# Editing a nanobody against precorrin-2 dehydrogenase

The target is precorrin-2 dehydrogenase from Veillonella: MITMALRLAGKRCVVIGGGPVAARRIALFLAEQAKITVVSPRVTPEIEALANSGQIIWHPQPYSETVDLEADFVLLATSDSQLNEQVAQRARSFGALVNRADNRDDCDFTFPASVDIGDLQFAIFTGRVSPRLSRLMKQDLLKRYKPVADILPAFKKLRREVRQLLPTPAERETFWQTYLGEEQLAMIIDGKWKRVEEILNNAISSIRIKP

The starting nanobody, numbered sequentially along its chain: DVQLVESGGGLVQAGGSLRVSCAASGRTFSIALMGWFRQAPGKEREFVAAIIWRAGTTYYADSVKGRFTISRDSAKNTVYLQMNSLKPEDTAVYYCAALLGDYDYDYDRRRPLQYWGQGTQVTVSS

This is the structural model for those sequences.
């Protein structure tokens, strides 16, 4: 499998099934603003609340061959593995990417362990080797890199200033290689952003006063 | 293992304003949505407002639209409900809720998908 970042806003997702597994998948896709339709005669209270608030669409009916599977993604979360397999084949014929809750090996995509820290994102894929190791690595990444995530807004401001002062990509690359190396990353991780920021501001000021 | 603590409830006159807050702690990086529900005496708990944590997209019940505003402070893992133009019908216990987005089948299957606070009382007098 390849690791990708996808924009899901406005993408259409059809979910077949309404149990706890469906609810967890819906929460993931809804967090990225996918357009979600759920087909199930019964749903969890969480799914029902999402439908009643207008965050998703719920069709309170069993799956049938008349269900519209023309979507970007189809999530199959029924307790009936034979149905899930049949619906997966039909969904793929419409060009949808399929995830089956009941069969990992019949999925076009999967959900790796991920940690999101503001605008900073990590995905951890160990395959099926160790969910516990993935969770430990996720916790370690969160702890170690939270200071980096916290300063990204200030860093974006500094990048804009450098871009205005150094018109060529080569000049900008040289600037960042000079002032943002492994030592500066270690300082940011250690919570010493103020010192790194001061060094960067002094360097920017030096550019401005050069004839 | 998310804990939710509401604060800011109280007594207010009709037409007044009140702000309630909910601070999340524990496994907060897993939160996909936060929201508010309310329960008046003798009634079922009803949806009030929700916010998608990363995107900031908001949803409101029709009964509070235009009067209530949900917002968040991501740095503090806190959600707020600003309640304006309060009516006696808004009197209820207000519950904070958090819906988790991640799932690790071997680790999370015994843990709830949705967590609730203990609630904060809001009373609107005539």

Every structure and binding outcome here is computed, and none has been measured.

## Tyr59Asn and Tyr103Asp

Problem: What happens when the binder trades tyrosines in CDR2 and CDR3 for smaller polar residues?

Solution: The predicted effect is negative. Tyr59 originally rests against the target's Gly54 and Gln55, and Tyr103 against its Arg24. The mutant has no reliable docking position, so neither edit can be singled out.

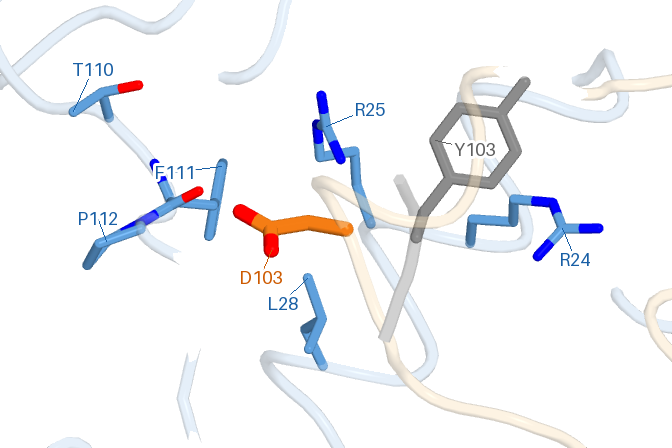
Tyr103Asp overlaid on the earlier pose near target Arg24, Arg25 and Phe111, with the old side chain gray, the new one orange and target residues blue. Dashes in these pictures mark polar contacts in a single prediction; only those that persist from model to model count as bonds in the text.

## Arg54Gln and Tyr107Ala

Problem: How does the binder fare with a neutral residue at CDR2 position 54 and no ring at CDR3 position 107?

Solution: The modelled interface deteriorates sharply. Arg54 forms salt bridges with the target's Glu32 and Asp116, while Tyr107 lies against its Arg135. Glutamine lacks the charge and alanine the bulk for those jobs, though the mutant's placement is too uncertain to show what replaces them.

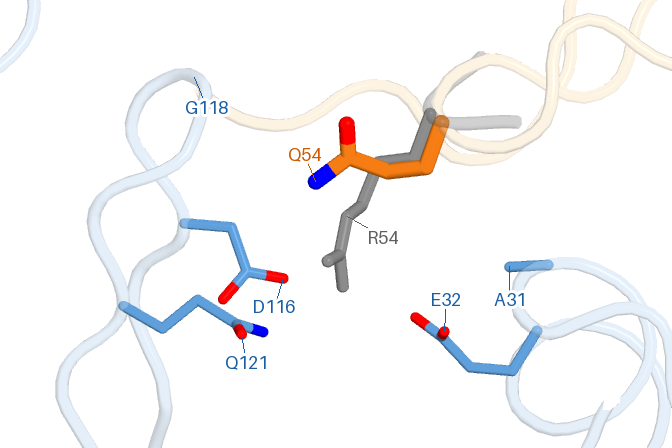
Arg54Gln overlaid on the earlier pose, beside target Glu32 and Asp116.

## Leu100Ile and Gly101Tyr

Problem: What do a β-branched residue and an aromatic ring do side by side in CDR3?

Solution: The calculation strongly disfavors them. Leu100 only grazes the target's Ala27, and Gly101 its Ala27 and Leu28. A ring might crowd this helix, or the edits might reshape the loop, but no dependable pose emerges to settle it.

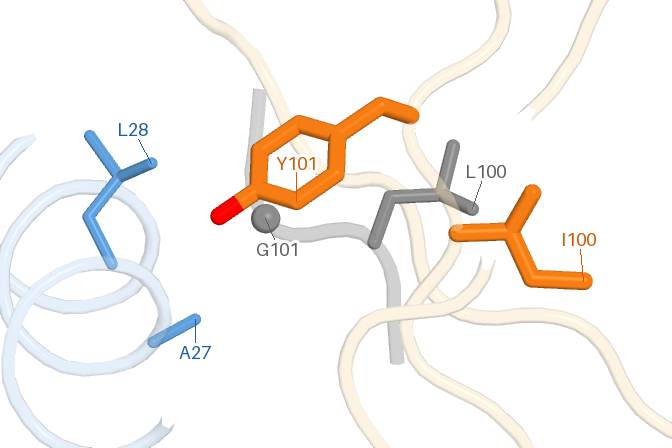
Leu100Ile and Gly101Tyr overlaid on the earlier pose, by target Ala27 and Leu28.

## Arg54Ala

Problem: What if the binder's Arg54 alone is trimmed to alanine?

Solution: This is expected to reduce affinity greatly. Alanine cannot pair with the target's Glu32 or Asp116, and the complex is no longer modelled with confidence. The single edit suggests that this acidic patch needs a long, positive partner.

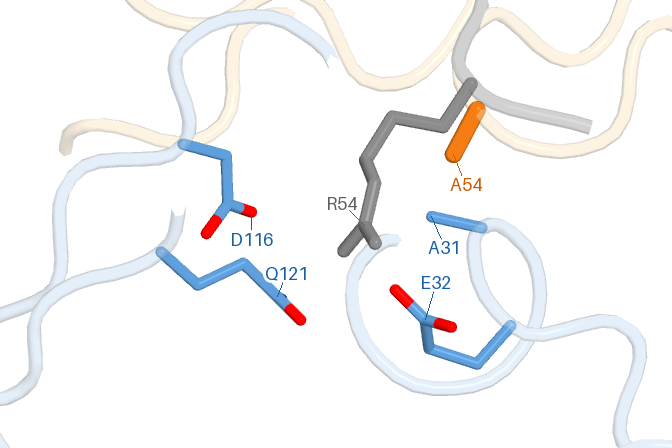
Arg54Ala overlaid on the earlier pose, facing target Glu32 and Asp116.

## Ile52Arg

Problem: How does a positive charge do at CDR2 position 52?

Solution: It is disfavored by the calculation. Ile52 makes a nonpolar contact with the target's Ala31, where a long, charged side chain is plausibly a poor match. The mutant's own contacts remain uncertain.

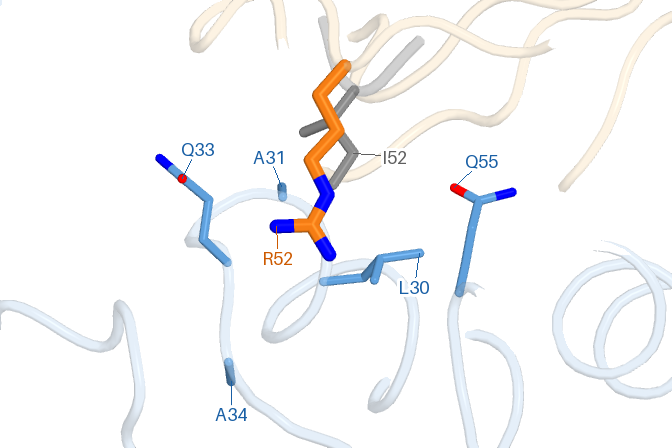
Ile52Arg near target Leu30, Ala31 and Gln33.

## Leu113Gln

Problem: What follows from making CDR3 position 113 polar?

Solution: The predicted effect is strongly negative. Leu113 sits against the target's Ala23 and Arg24. The mutant finds no trustworthy pose, perhaps because an amide is costly to bury where leucine provides hydrophobic cover. The starting design is still the running best.

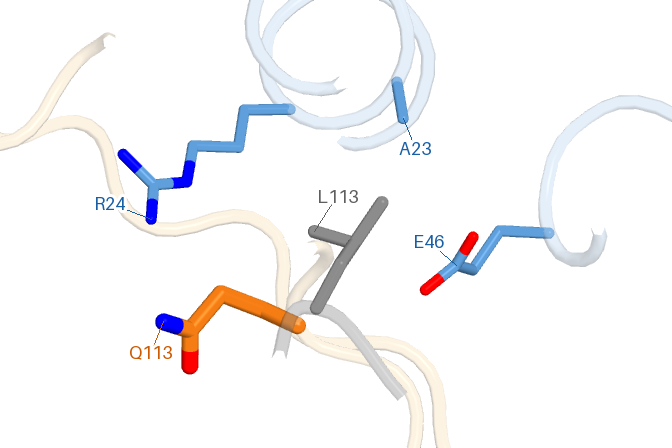
Leu113Gln beside target Ala23 and Arg24.

## Arg54Lys and Tyr103Asn

Problem: What comes of lysine at binder position 54, paired with asparagine at 103?

Solution: The modelled interface improves, and this mutant becomes the running best. Lys54 keeps the salt bridge to the target's Glu32 but gives up Asp116. Where Tyr103 touched the target's Arg24, Asn103 nestles against Phe111 and Pro112 and hydrogen bonds to their backbone. Those bonds could explain the gain, although the two edits are not separated.

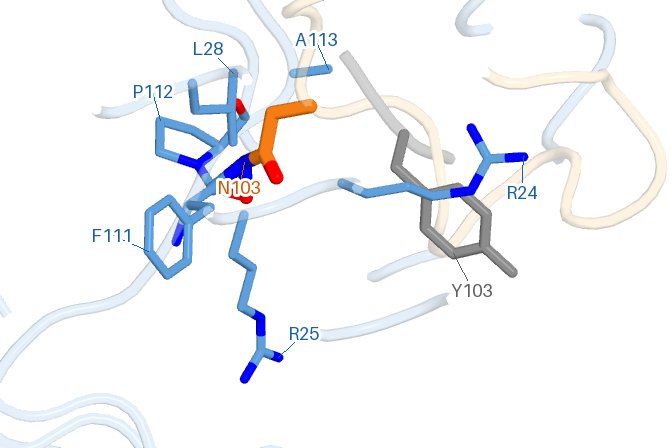
Tyr103Asn among target Arg24, Leu28, Phe111 and Pro112.

## Gly101Ala

Problem: What does one added methyl group do at CDR3 position 101?

Solution: It is expected to enhance affinity, and the edit is carried forward. Glycine's glancing contact with the target's Ala27 and Leu28 becomes real packing, though the binder's Tyr59 loses touch with target Gly54. Alanine may fill a gap too small for the tyrosine tried earlier, and may also steady the loop.

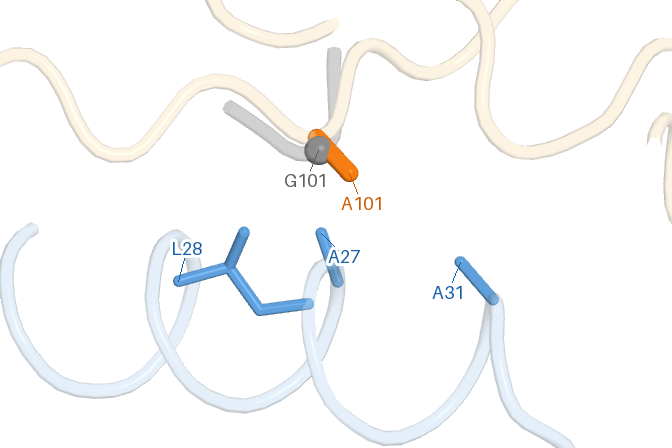
Gly101Ala against target Ala27 and Leu28.

## Leu33Val and Tyr107Asp

Problem: How does a shorter CDR1 side chain combine with an acid in CDR3?

Solution: The calculation favors the pair, and both edits join the running best. Val33 touches the target's Leu30, as leucine did. Asp107 replaces ring packing on target Arg135 with a salt bridge, an appealing but unproven source of the gain.

Other contacts shift too. The binder's Ala32 reaches target Ala27 and Tyr59 regains target Gly54, while Phe29 leaves target Leu142 and Ala101 leaves target Ala27.

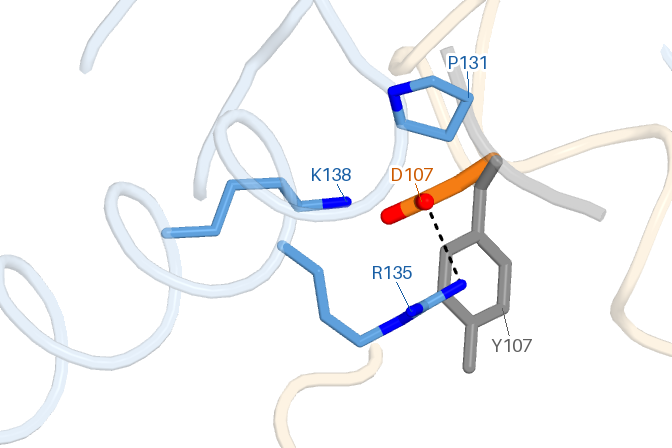
Tyr107Asp near target Pro131, Arg135 and Lys138.

## Asp106Tyr and Gln114Met

Problem: What happens when two polar CDR3 residues become more hydrophobic?

Solution: Predicted affinity is essentially unchanged, so neither edit is kept. Asp106 lies against the target's Arg128 in the running best, whereas Tyr106 meets Pro131 and Arg135. Met114 touches target Glu46, just as glutamine does.

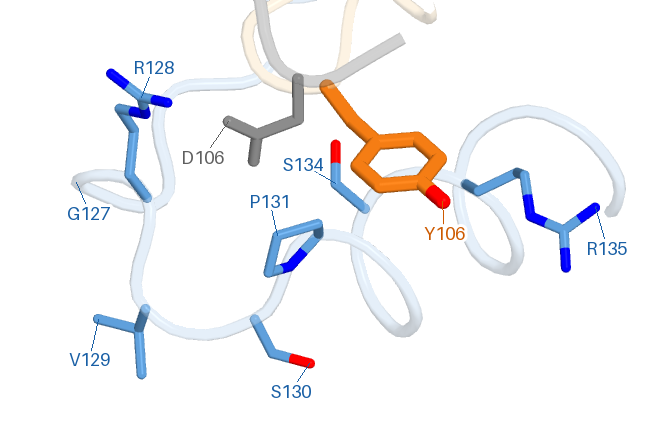
Asp106Tyr near target Arg128, Pro131 and Arg135.

## Asp106Tyr and Asp108Asn

Problem: What if the same tyrosine comes with the removal of a second CDR3 acid?

Solution: The predicted effect is neutral, and the running best stands. Tyr106 retains the target's Arg128 and adds Pro131, and the binder's Leu113 picks up target Glu46. Asn108 preserves aspartate's packing and backbone hydrogen bond with target Arg24, an interaction that appears not to need the charge.

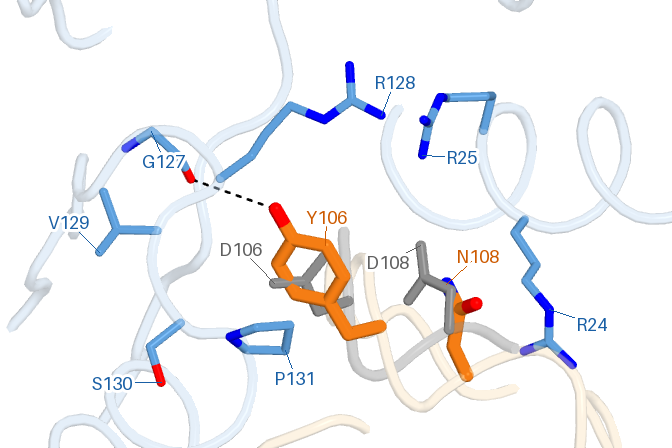
Asp106Tyr and Asp108Asn with target Arg24, Arg128 and Pro131.

## Ala32Met and Tyr59Lys

Problem: How do long, flexible side chains fare in CDR1 and CDR2?

Solution: They are expected to reduce affinity, and both are dropped. Met32 adds the target's Leu28 to alanine's contacts with Ala27 and Ala31, and Lys59 keeps tyrosine's neighbors, target Gly54 and Gln55. The binder's Leu113 gains target Glu46, but Leu99 loses target Ala27 and Asp104 loses its salt bridge to target Lys138. Extra bulk at 32 may be displacing CDR3.

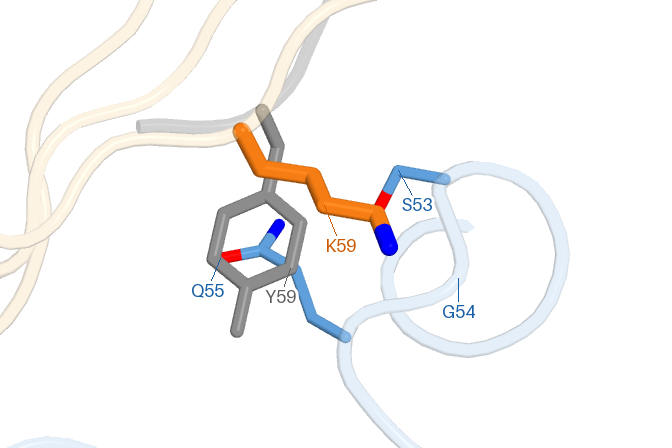
Tyr59Lys beside target Ser53, Gly54 and Gln55.

## Val33Leu and Gln114Phe

Problem: What results from restoring leucine in CDR1 while adding a ring to CDR3?

Solution: The modelled interface deteriorates, so this mutant is set aside. Phe114 reaches beyond the target's Glu46 to Ala49 and Leu50. Leu33 merely brushes target Leu30 and Gln55, whereas valine sits firmly against Leu30.

The packing shifts seen with Leu33Val and Tyr107Asp reverse, the binder's Leu99 loses target Glu46, and its Arg109 gains a backbone hydrogen bond to target Arg24. These mixed changes do not identify a cause.

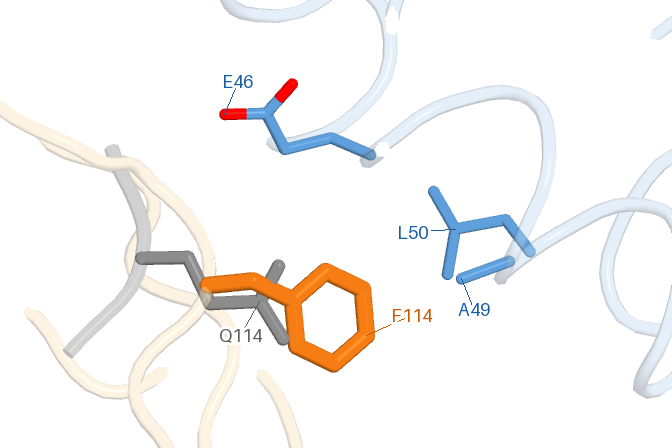
Gln114Phe by target Glu46, Ala49 and Leu50.

## Val33Ser

Problem: How does a small hydroxyl side chain do at CDR1 position 33?

Solution: The calculation has no clear preference, and valine stays. Serine gives up packing against the target's Leu30 and hydrogen bonds to its Gln55 instead, apparently an even trade.

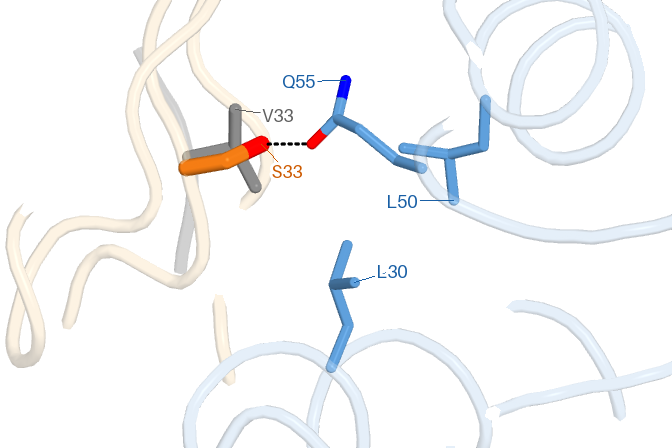
Val33Ser near target Leu30, Leu50 and Gln55.

## Arg27His

Problem: What happens when CDR1 position 27 swaps arginine for mostly neutral histidine?

Solution: Little change in affinity is expected, and the edit is not adopted. Arg27 lies close to the like-charged target Arg135, while His27 makes no lasting contact. However, the binder's Asp106 leaves target Arg128, and Asp107 loses its salt bridge to Arg135. Those losses may cancel any relief from repulsion.

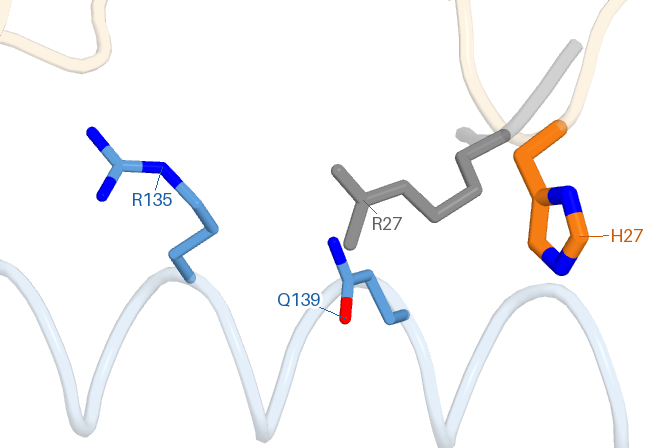
Arg27His near target Arg135 and Gln139.

## Ala32Trp and Asn103Ser

Problem: What is the effect of a large ring in CDR1 with a shorter polar residue in CDR3?

Solution: The predicted effect is negative, and neither edit is retained. Trp32 adds the target's Leu28 to Ala27 and Ala31. Asn103, which by now touches target Leu28 and hydrogen bonds to Ser114, gives way to a serine with a backbone hydrogen bond to target Lys138.

The binder's Leu113 gains target Glu46, but Leu99 loses target Ala27 and Glu46, and Asp106 loses target Arg128. This echoes the Met32 mutant and hints at crowding, though both carry a second edit.

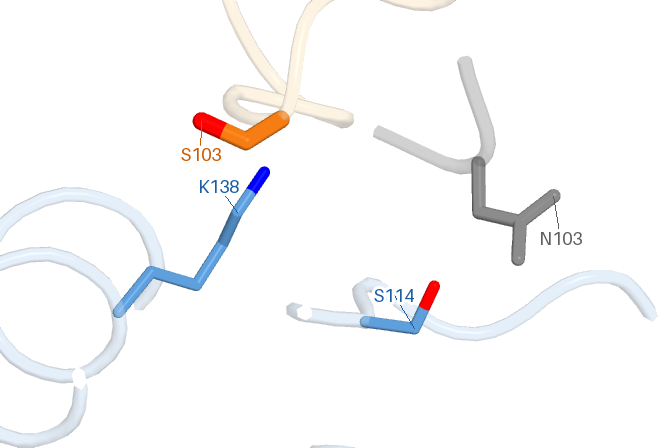
Asn103Ser near target Ser114 and Lys138, with the old binder overlaid on the new pose.

## The resulting nanobody

The overall best carries Leu33Val, Arg54Lys, Gly101Ala, Tyr103Asn and Tyr107Asp. Its interface is modelled confidently, and the calculation strongly favors it over the start.

Its sequence: DVQLVESGGGLVQAGGSLRVSCAASGRTFSIAVMGWFRQAPGKEREFVAAIIWKAGTTYYADSVKGRFTISRDSAKNTVYLQMNSLKPEDTAVYYCAALLADNDYDDDRRRPLQYWGQGTQVTVSS

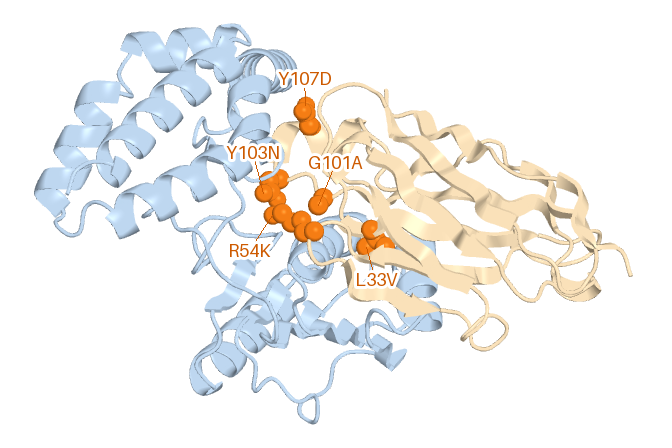
The final complex, with the target pale blue, the binder pale orange and side chains that differ from the start as orange spheres.

## What this target wants

The predictions favor compact, nonpolar side chains along the target helix from Ala23 to Ala31: the binder's Ala32, Ile52 and Leu113, with Leu99 alongside. Alanine beats glycine at 101, although its packing does not persist in the final model. Binder position 33 accepts valine or serine.

Around that core, the predictions favor a positive residue at binder position 54, facing target Glu32. The best design also has Asn103 hydrogen bonding to target Ser114, and acids at 104 and 107 pairing with target Lys138 and Arg135, though their individual contributions are not isolated. Binder positions 27, 106 and 108 appear more tolerant.

The clearest edits to avoid, by these calculations, are removing the charge at 54, putting arginine at 52 and putting glutamine at 113. Bulky residues at 32 and 101, phenylalanine at 114 and replacements for Tyr59 are also suspect, but that evidence comes only from paired edits.